User: The target is bacterial transcription elongation factor GreA.
Target sequence: MSTKQNEESKQPIKHGGKHLLTREGYNKLYAELEDLKNNKRQEIAERIRQAKAFGDISENAEYDEAKKDQAFIEGRIQQLENILSDCEIIESEDVDVHEVNIGCTVTIVNLNTHENITVTIVGTYEAKPQEDKISNVSPLGRELLGHEAGDVVRVVTPKGDVKYRILKISRG
Starting binder sequence: MSEELKEIIKSIEKIKEFPEDFEPDADNLLTQLAKLGMKGNKIAKKLFYKVLEMMQEGEDIYDILDFVEEEIEEEEEQ

Co-folded model of the target and the binder:
Amino acid sequence: MSTKQNEESKQPIKHGGKHLLTREGYNKLYAELEDLKNNKRQEIAERIRQAKAFGDISENAEYDEAKKDQAFIEGRIQQLENILSDCEIIESEDVDVHEVNIGCTVTIVNLNTHENITVTIVGTYEAKPQEDKISNVSPLGRELLGHEAGDVVRVVTPKGDVKYRILKISRG
Amino acid sequence: MSEELKEIIKSIEKIKEFPEDFEPDADNLLTQLAKLGMKGNKIAKKLFYKVLEMMQEGEDIYDILDFVEEEIEEEEEQ
């Protein structure tokens, strides 16, 4: 019985949601989660307790505000727990500008329009489209990963396939 | 309107204009809103909770983007 590895390029991560993090990114999110659970949650609970003990200062304005902040804090905790429970840490010790990796800035040319585009591949939680930082799991980001300068990648869109040629790969 | 909220609007507009390059990601939107909410932006706190709720209800990502954009623009007109 052969050990069937998925052809890594043909089967996108079949679970549709692994969160790829650098070691540093993981540590930052973990520290934030710990601060929220161990400090912020208690601070909000104390604010709620004090608002109730002080009575109705102004139609429960402080109580209402504290409850909204509680919902926000609990929501962020929920998000971070979800991310950290289903993530894969990518070690960045392999600094190789011969192929596209997270942290690389890539110059590509659209082979249909001949326009050049420069994007930086980042993790999902660092994506900033307005700064041309795309996620490693976006259609373009995913197709670029692992390729070298000179390679052509194909991105499927609702309007049809768009082909890009990688012109240059640089570090971040 | 705060500059950070303007950047969220610009991000949404870029996603809508270039869907081939910038796939919408609700977790990324939540993270941007969370960063502003932690700094005290009350609109971002409200939107964070609403977006999280919409995600749990299975709302389409483009409907979520429209909602966020409309809410931010309404607050600016007030």
Nothing here was measured in a lab: the structures and the effects on binding are all computational predictions. Start with Phe22Tyr/Thr31Leu. In the binder, Phe22 sits in a loop against the target's Pro129, Asp132 and Ile134, and Thr31, in helix 2, hydrogen-bonds to the target's Gln79. Gain, loss or no change?

Reply: Loss, and a large one, by prediction. The starting design stays the best design so far. The mutant's pose is too uncertain to read new contacts from. One plausible reason is that leucine's side chain cannot hydrogen-bond to Gln79 as threonine's does, but the pair alone doesn't show which replacement does the harm.

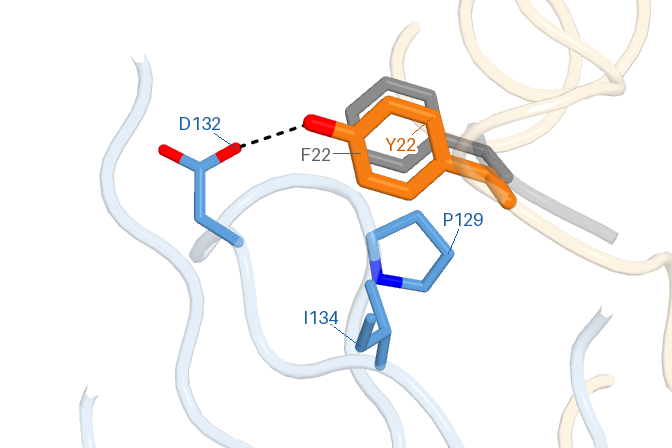
Phe22Tyr, with the old side chain in gray, the new one in orange and the target's Pro129, Asp132 and Ile134 in blue. In every panel, a dashed line is a polar contact in that particular model; the description keeps to bonds found in a majority of the models.

User: Next, Thr31Leu again, now with Lys45Arg. Lys45, in helix 3 of the binder, forms a salt bridge with the target's Asp69 and packs on its Phe72. Does Thr31Leu/Lys45Arg give this binder better affinity for the target than the best design so far has?

Reply: No, poorer affinity is predicted, so neither replacement is kept. Again the pose is too unsettled to show what Leu31 or Arg45 touches. Arginine keeps the positive charge, so losing the polar group at position 31 may matter more, though this pair can't settle it.

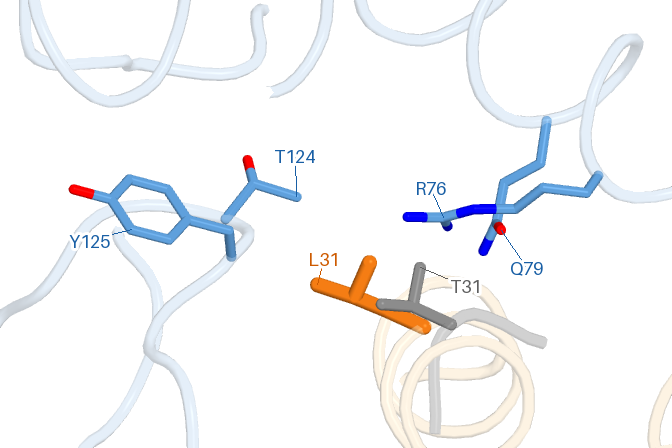
Thr31Leu, with the target's Arg76, Gln79, Thr124 and Tyr125.

User: What about a residue away from the interface? Glu69, in the binder's helix 4, has no steady contact with the target. After Glu69Lys, does the binder bind the target more or less avidly?

Reply: Apparently neither; predicted binding is about the same, and the best design so far doesn't change. Lys69 has no steady contact either. Reversing a charge probably matters little where no target residue is near enough to feel it.

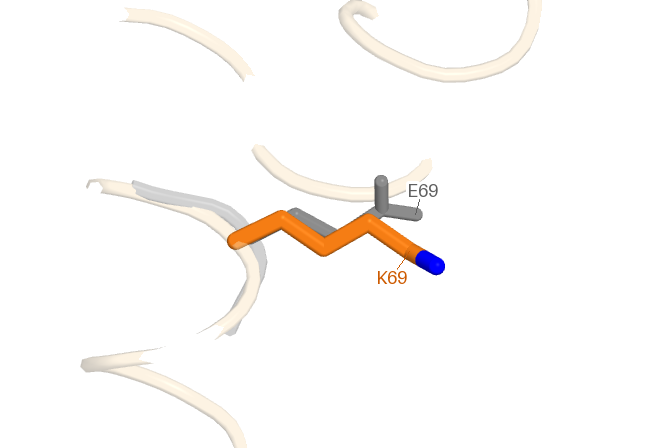
Glu69Lys, with no target residue close enough to be drawn.

User: Now Thr31Leu/Ile61Val. Thr31 still has its hydrogen bond to the target's Gln79, while Ile61, in helix 4, touches nothing steadily. Does this mutant do anything to binding at all?

Reply: Yes, it is predicted to weaken it greatly, and the best design so far stays as it is. No reliable contacts can be read for Leu31 or Val61. This is the third losing pair to contain Thr31Leu, which fits a need for a polar side chain facing Gln79, but no mutant here tests that replacement alone.

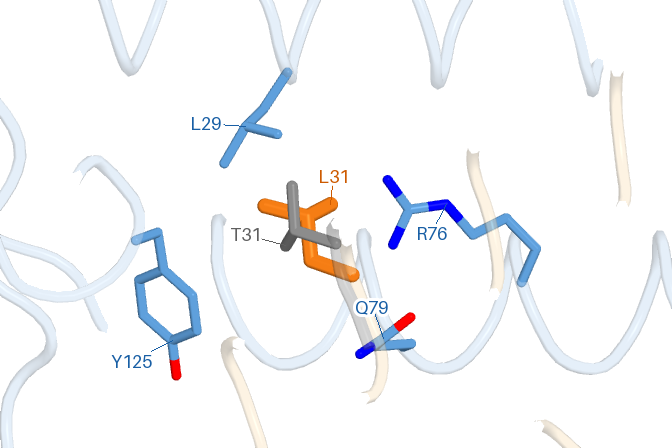
Thr31Leu, with the target's Leu29, Arg76, Gln79 and Tyr125.

User: Asp27 and Ala34 are both in helix 2. Asp27 makes a backbone hydrogen bond to the target's Gln79 and packs on Tyr125; Ala34 packs on Phe72 and Arg76. What's Asp27Tyr/Ala34Lys likely to do to binding?

Reply: Likely nothing: the prediction is about even, and neither replacement is carried forward. The contacts do change, because the whole binder shifts. Tyr27 now packs on the target's Phe72, Gly75, Arg76 and Gln79. Lys34 forms a salt bridge with Asp69 but lies near the like-charged Arg47. Elsewhere, Asp21 loses its hydrogen bond to Tyr164, and Asn28 loses one to the backbone of Thr124. Gains and losses may simply offset each other.

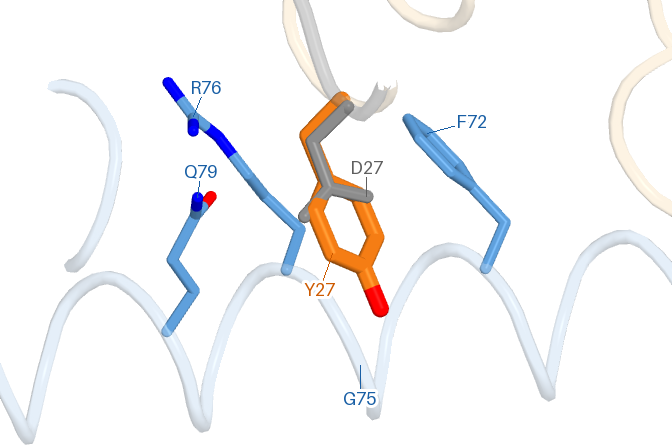
Asp27Tyr, with the old binder laid onto the new pose and the target's Phe72, Gly75, Arg76 and Gln79.

User: Back in the loop, Asp21 hydrogen-bonds to the target's Tyr164, and Glu23 packs on Ser138 and Pro139. Gain, loss or no change from Asp21Ile/Glu23Gly?

Reply: Gain, the predictions say. This mutant becomes the best design so far, with both replacements carried forward. Ile21 packs on the target's Leu140 and makes a backbone hydrogen bond to Ser138, while Gly23 keeps only a slight contact with Pro139. Nearby, Glu20 gains a backbone hydrogen bond with Leu140. A greasy side chain probably suits Leu140 better than a charged one does, but the two replacements aren't separated.

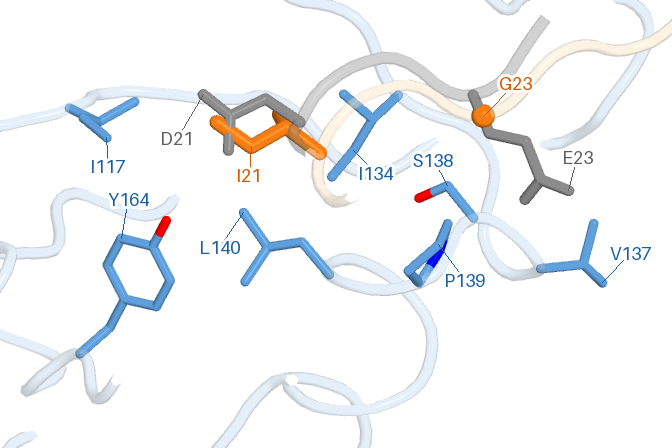
Asp21Ile/Glu23Gly, with the target's Ile117, Ile134, Val137, Ser138, Pro139, Leu140 and Tyr164.

User: Glu7, in helix 1, only grazes the target's Gln130. Does Glu7Gln give this binder better affinity for the target than the best design so far has?

Reply: No, about equal affinity is predicted, and Glu7 stays. Gln7 grazes Gln130 just as lightly. With so little contact to begin with, removing the charge probably has little to act on.

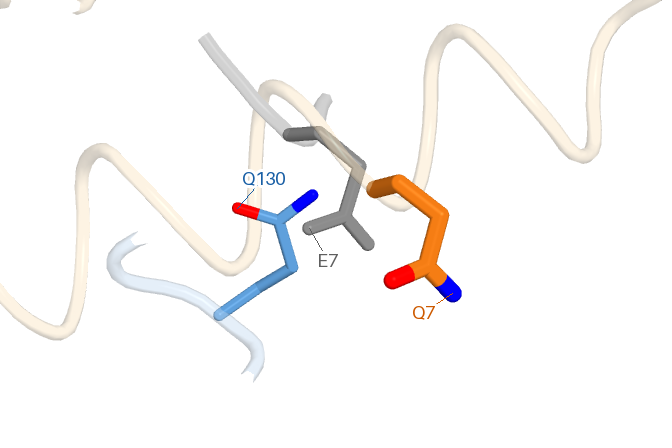
Glu7Gln, with the target's Gln130.

User: Glu20, in the loop, shares a backbone hydrogen bond with the target's Leu140 and packs on Thr157. Leu30, in helix 2, packs on Gln79. After Glu20Asp/Leu30Pro, does the binder bind the target more or less avidly?

Reply: Less avidly, by prediction, so the mutant is dropped. Asp20 keeps both of Glu20's contacts and adds a hydrogen bond to Tyr164. Pro30 barely reaches Gln79, and Asp27 loses its backbone hydrogen bond to that same residue. Proline tends to disrupt a helix, so Leu30Pro is the likelier culprit, though the pair doesn't prove it.

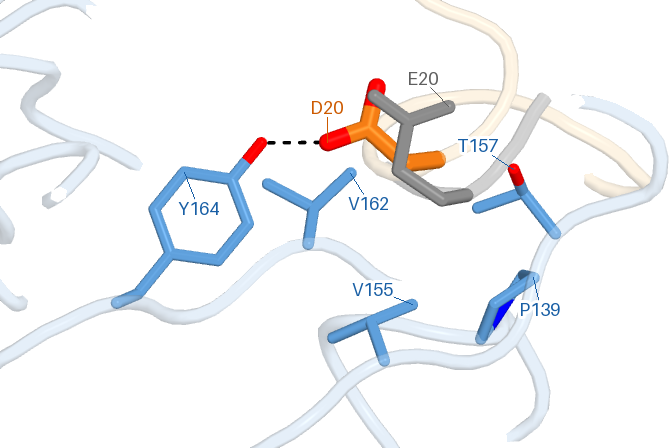
Glu20Asp, with the target's Pro139, Val155, Thr157, Val162 and Tyr164.

User: In helix 2, Asn28's side chain hydrogen-bonds to the target's backbone at Thr124 and Ala127, and also packs on Ala127. Tyr49, in helix 3, has no steady contact. Does Asn28Ala/Tyr49Val do anything to binding at all?

Reply: Yes, it is predicted to strengthen it, and both replacements join the best design so far. Ala28 gives up the hydrogen bonds and only brushes Thr124 and Ala127. Val49 packs on the target's Ala71 and Phe72, and Glu20 gains a hydrogen bond to Tyr164. The new nonpolar contact from Val49 may outweigh what position 28 loses, but the mutant doesn't isolate either change.

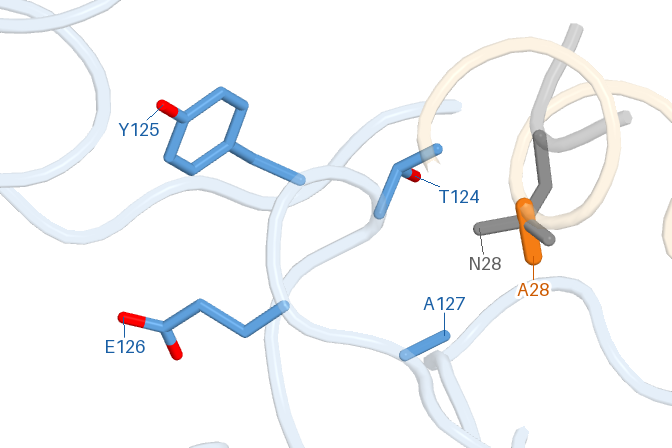
Asn28Ala, with the target's Thr124, Tyr125, Glu126 and Ala127.

User: What's Glu7Ile/Lys45Asp likely to do to binding? Glu7 still only grazes the target's Gln130, and Lys45 has its salt bridge with Asp69 and its packing on Phe72.

Reply: Likely diminish it, and by a lot; the best design so far stands. Ile7 packs on Gln130, but Asp45 puts a negative charge beside the negative Asp69. Lys42 picks up a salt bridge with Asp69, evidently without rescuing the mutant. Repulsion at position 45 is the probable cause.

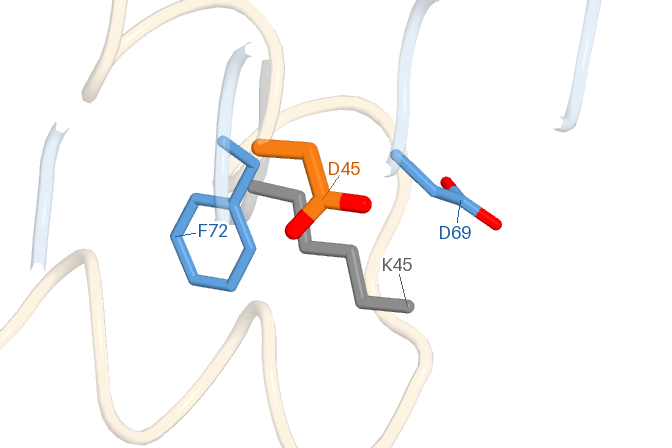
Lys45Asp, with the target's Asp69 and Phe72.

User: Lys14, in helix 1, forms a salt bridge with the target's Asp132 and packs on Pro129 and Gln130. Ile21 packs on Ile117 and Leu140 and makes a backbone hydrogen bond to Ser138. Gain, loss or no change from Lys14Ala/Ile21Glu?

Reply: Loss is predicted, and neither replacement is kept. Ala14 still packs on Pro129 but has no charge to pair with Asp132. Glu21 gains a hydrogen bond to Tyr164 and keeps Leu140, yet loses Ile117 and the bond to Ser138. Both sites give something up, so the blame can't be divided.

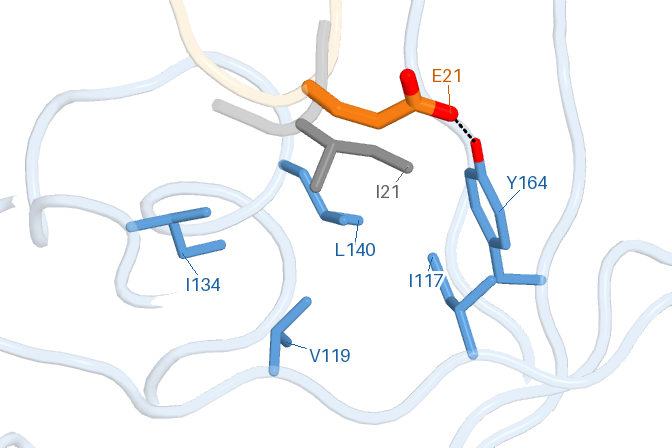
Ile21Glu, with the target's Ile117, Val119, Ile134, Leu140 and Tyr164.

User: Does Glu7Arg/Ile21Leu give this binder better affinity for the target than the best design so far has? Glu7 has its faint contact with Gln130, and Ile21 has the contacts just described.

Reply: No, poorer affinity is predicted, and Ile21 stays. Arg7 touches Gln130 as faintly as before. Leu21 keeps Ile117 but loses Leu140 and the backbone hydrogen bond to Ser138. Leucine is as greasy as isoleucine but shaped differently, so fit may matter here as well as polarity.

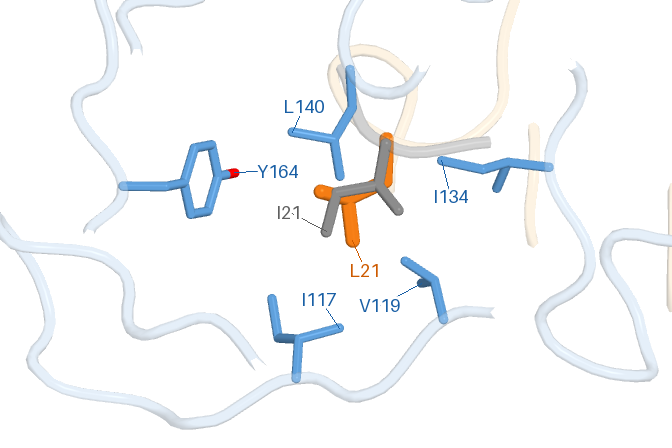
Ile21Leu, with the target's Ile117, Val119, Ile134, Leu140 and Tyr164.

User: Now Phe22Tyr by itself. Phe22 packs on the target's Pro129, Asp132 and Ile134. After this replacement, does the binder bind the target more or less avidly?

Reply: Apparently neither; predicted binding looks unchanged, and Phe22 stays. Tyr22 keeps all three packing contacts and adds a hydrogen bond to Asp132, while Ile21 loses its backbone bond to Ser138. An aromatic ring seems to be enough here. This also shifts suspicion for the first mutant's loss toward Thr31Leu, although the rest of the binder has changed since then.

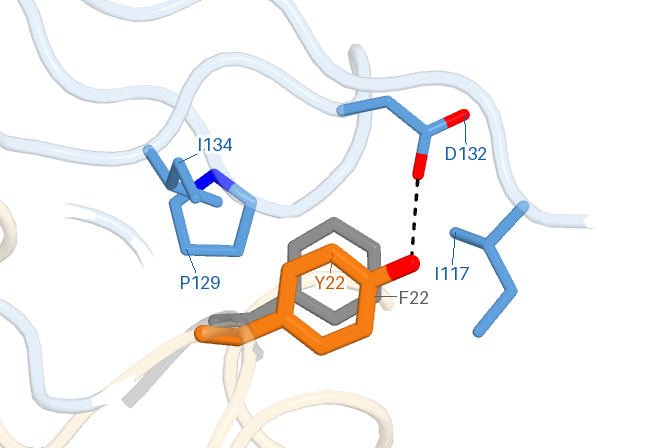
Phe22Tyr, with the target's Ile117, Pro129, Asp132 and Ile134.

User: Ser11, in helix 1, packs on the target's Pro129. Does Ser11Gly do anything to binding at all?

Reply: Yes, it is predicted to strengthen it, and Gly11 joins the best design so far. This is a single replacement, so the gain belongs to it. Gly11 itself only brushes Pro129 and Gln130, but Lys14's side chain gains a hydrogen bond to the backbone of Pro129. Removing a side chain may let the helix sit better there, though glycine usually loosens helices and the contacts don't fully explain the gain.

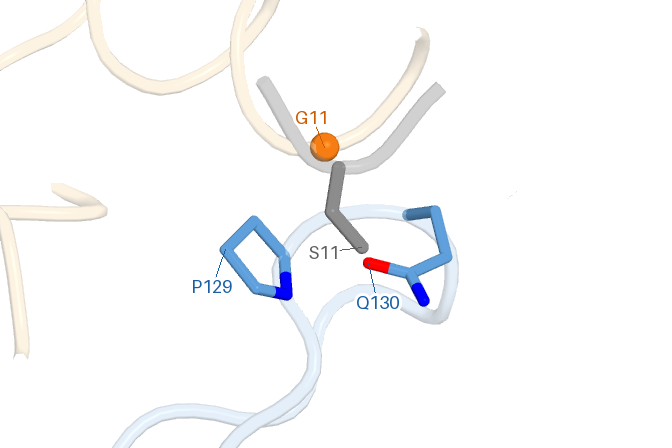
Ser11Gly, with the target's Pro129 and Gln130.

User: What's Glu7Met/Lys45Tyr likely to do to binding? Glu7 grazes Gln130, and Lys45 still pairs with Asp69 and packs on Phe72.

Reply: Likely diminish it, so Glu7 and Lys45 remain. Met7 packs on Gln130. Tyr45 packs on Asp69 and Phe72 and hydrogen-bonds to Asp69, but it has no positive charge. Losing the salt bridge is a reasonable explanation, with Met7's share unknown.

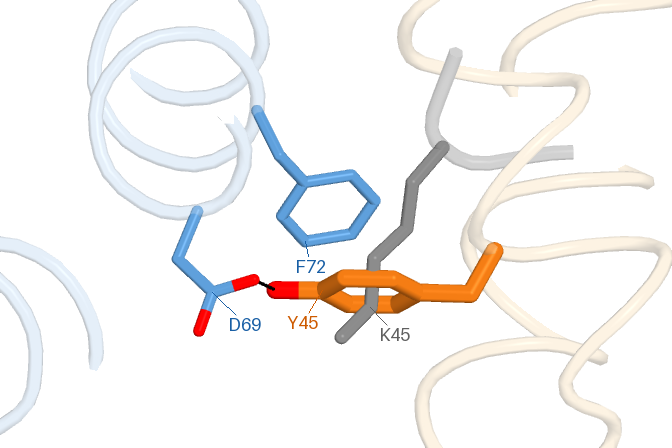
Lys45Tyr, with the target's Asp69 and Phe72.

User: Ile8 and Gly11, both in helix 1, each touch the target lightly: Ile8 at Gln130, Gly11 at Pro129 and Gln130. Gain, loss or no change from Ile8Gly/Gly11Leu?

Reply: A large loss is predicted, and the best design so far is kept. Neither Gly8 nor Leu11 holds a steady contact. Lys14 loses its bond to the backbone of Pro129, Ile15 its packing there, and Ile21 its backbone bond to Ser138. A bulky Leu11 may push the helix away, but Ile8Gly could contribute too.

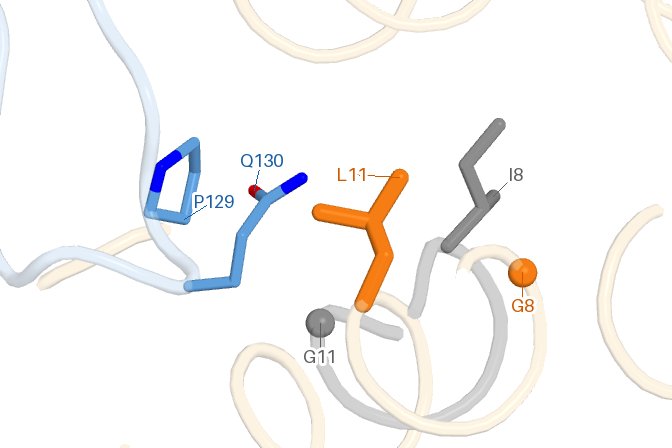
Ile8Gly/Gly11Leu, with the target's Pro129 and Gln130.

User: Which design comes out best overall?

Reply: The one with Ser11Gly, which also carries Asp21Ile, Glu23Gly, Asn28Ala and Tyr49Val. It is predicted to bind far better than the starting design.
Final binder sequence: MSEELKEIIKGIEKIKEFPEIFGPDADALLTQLAKLGMKGNKIAKKLFVKVLEMMQEGEDIYDILDFVEEEIEEEEEQ

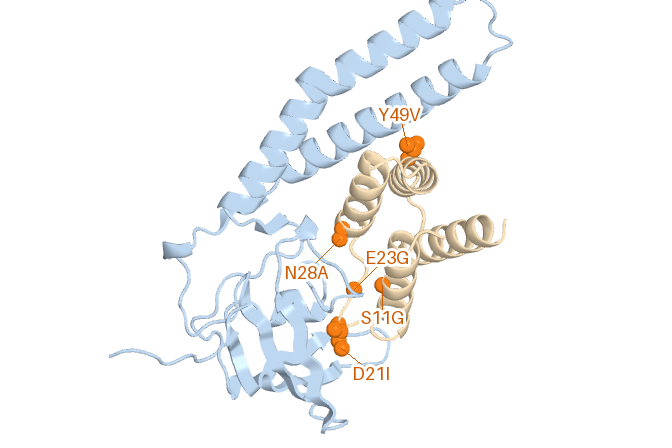
The whole final complex, with the target in pale blue, the binder in pale orange and the side chains that differ from the start as orange spheres.

User: So what does this target want from a binder?

Reply: The predictions favor a positive charge at position 45, where lysine pairs with the target's Asp69 and packs on Phe72. Aspartate and tyrosine there both come in losing pairs. Lys14 plays a similar part beside Asp132 and Pro129, though its removal is tested only alongside Ile21Glu.

In the loop, position 21 favors isoleucine against Ile117 and Leu140; glutamate and leucine do worse, again in pairs. Position 22 wants an aromatic ring, and phenylalanine and tyrosine serve about equally well.

In helix 2, keep a polar threonine at 31 for Gln79, and avoid proline at 30. Small Ala28 and nonpolar Val49 are favored together, not proven separately. In helix 1, glycine at 11 is favored on its own evidence, while leucine there appears only in a badly losing pair.

Position 69 tolerates a charge reversal, and position 7 tolerates glutamine. Above all, avoid placing a negative charge beside Asp69, or trading a well-matched contact for mere bulk.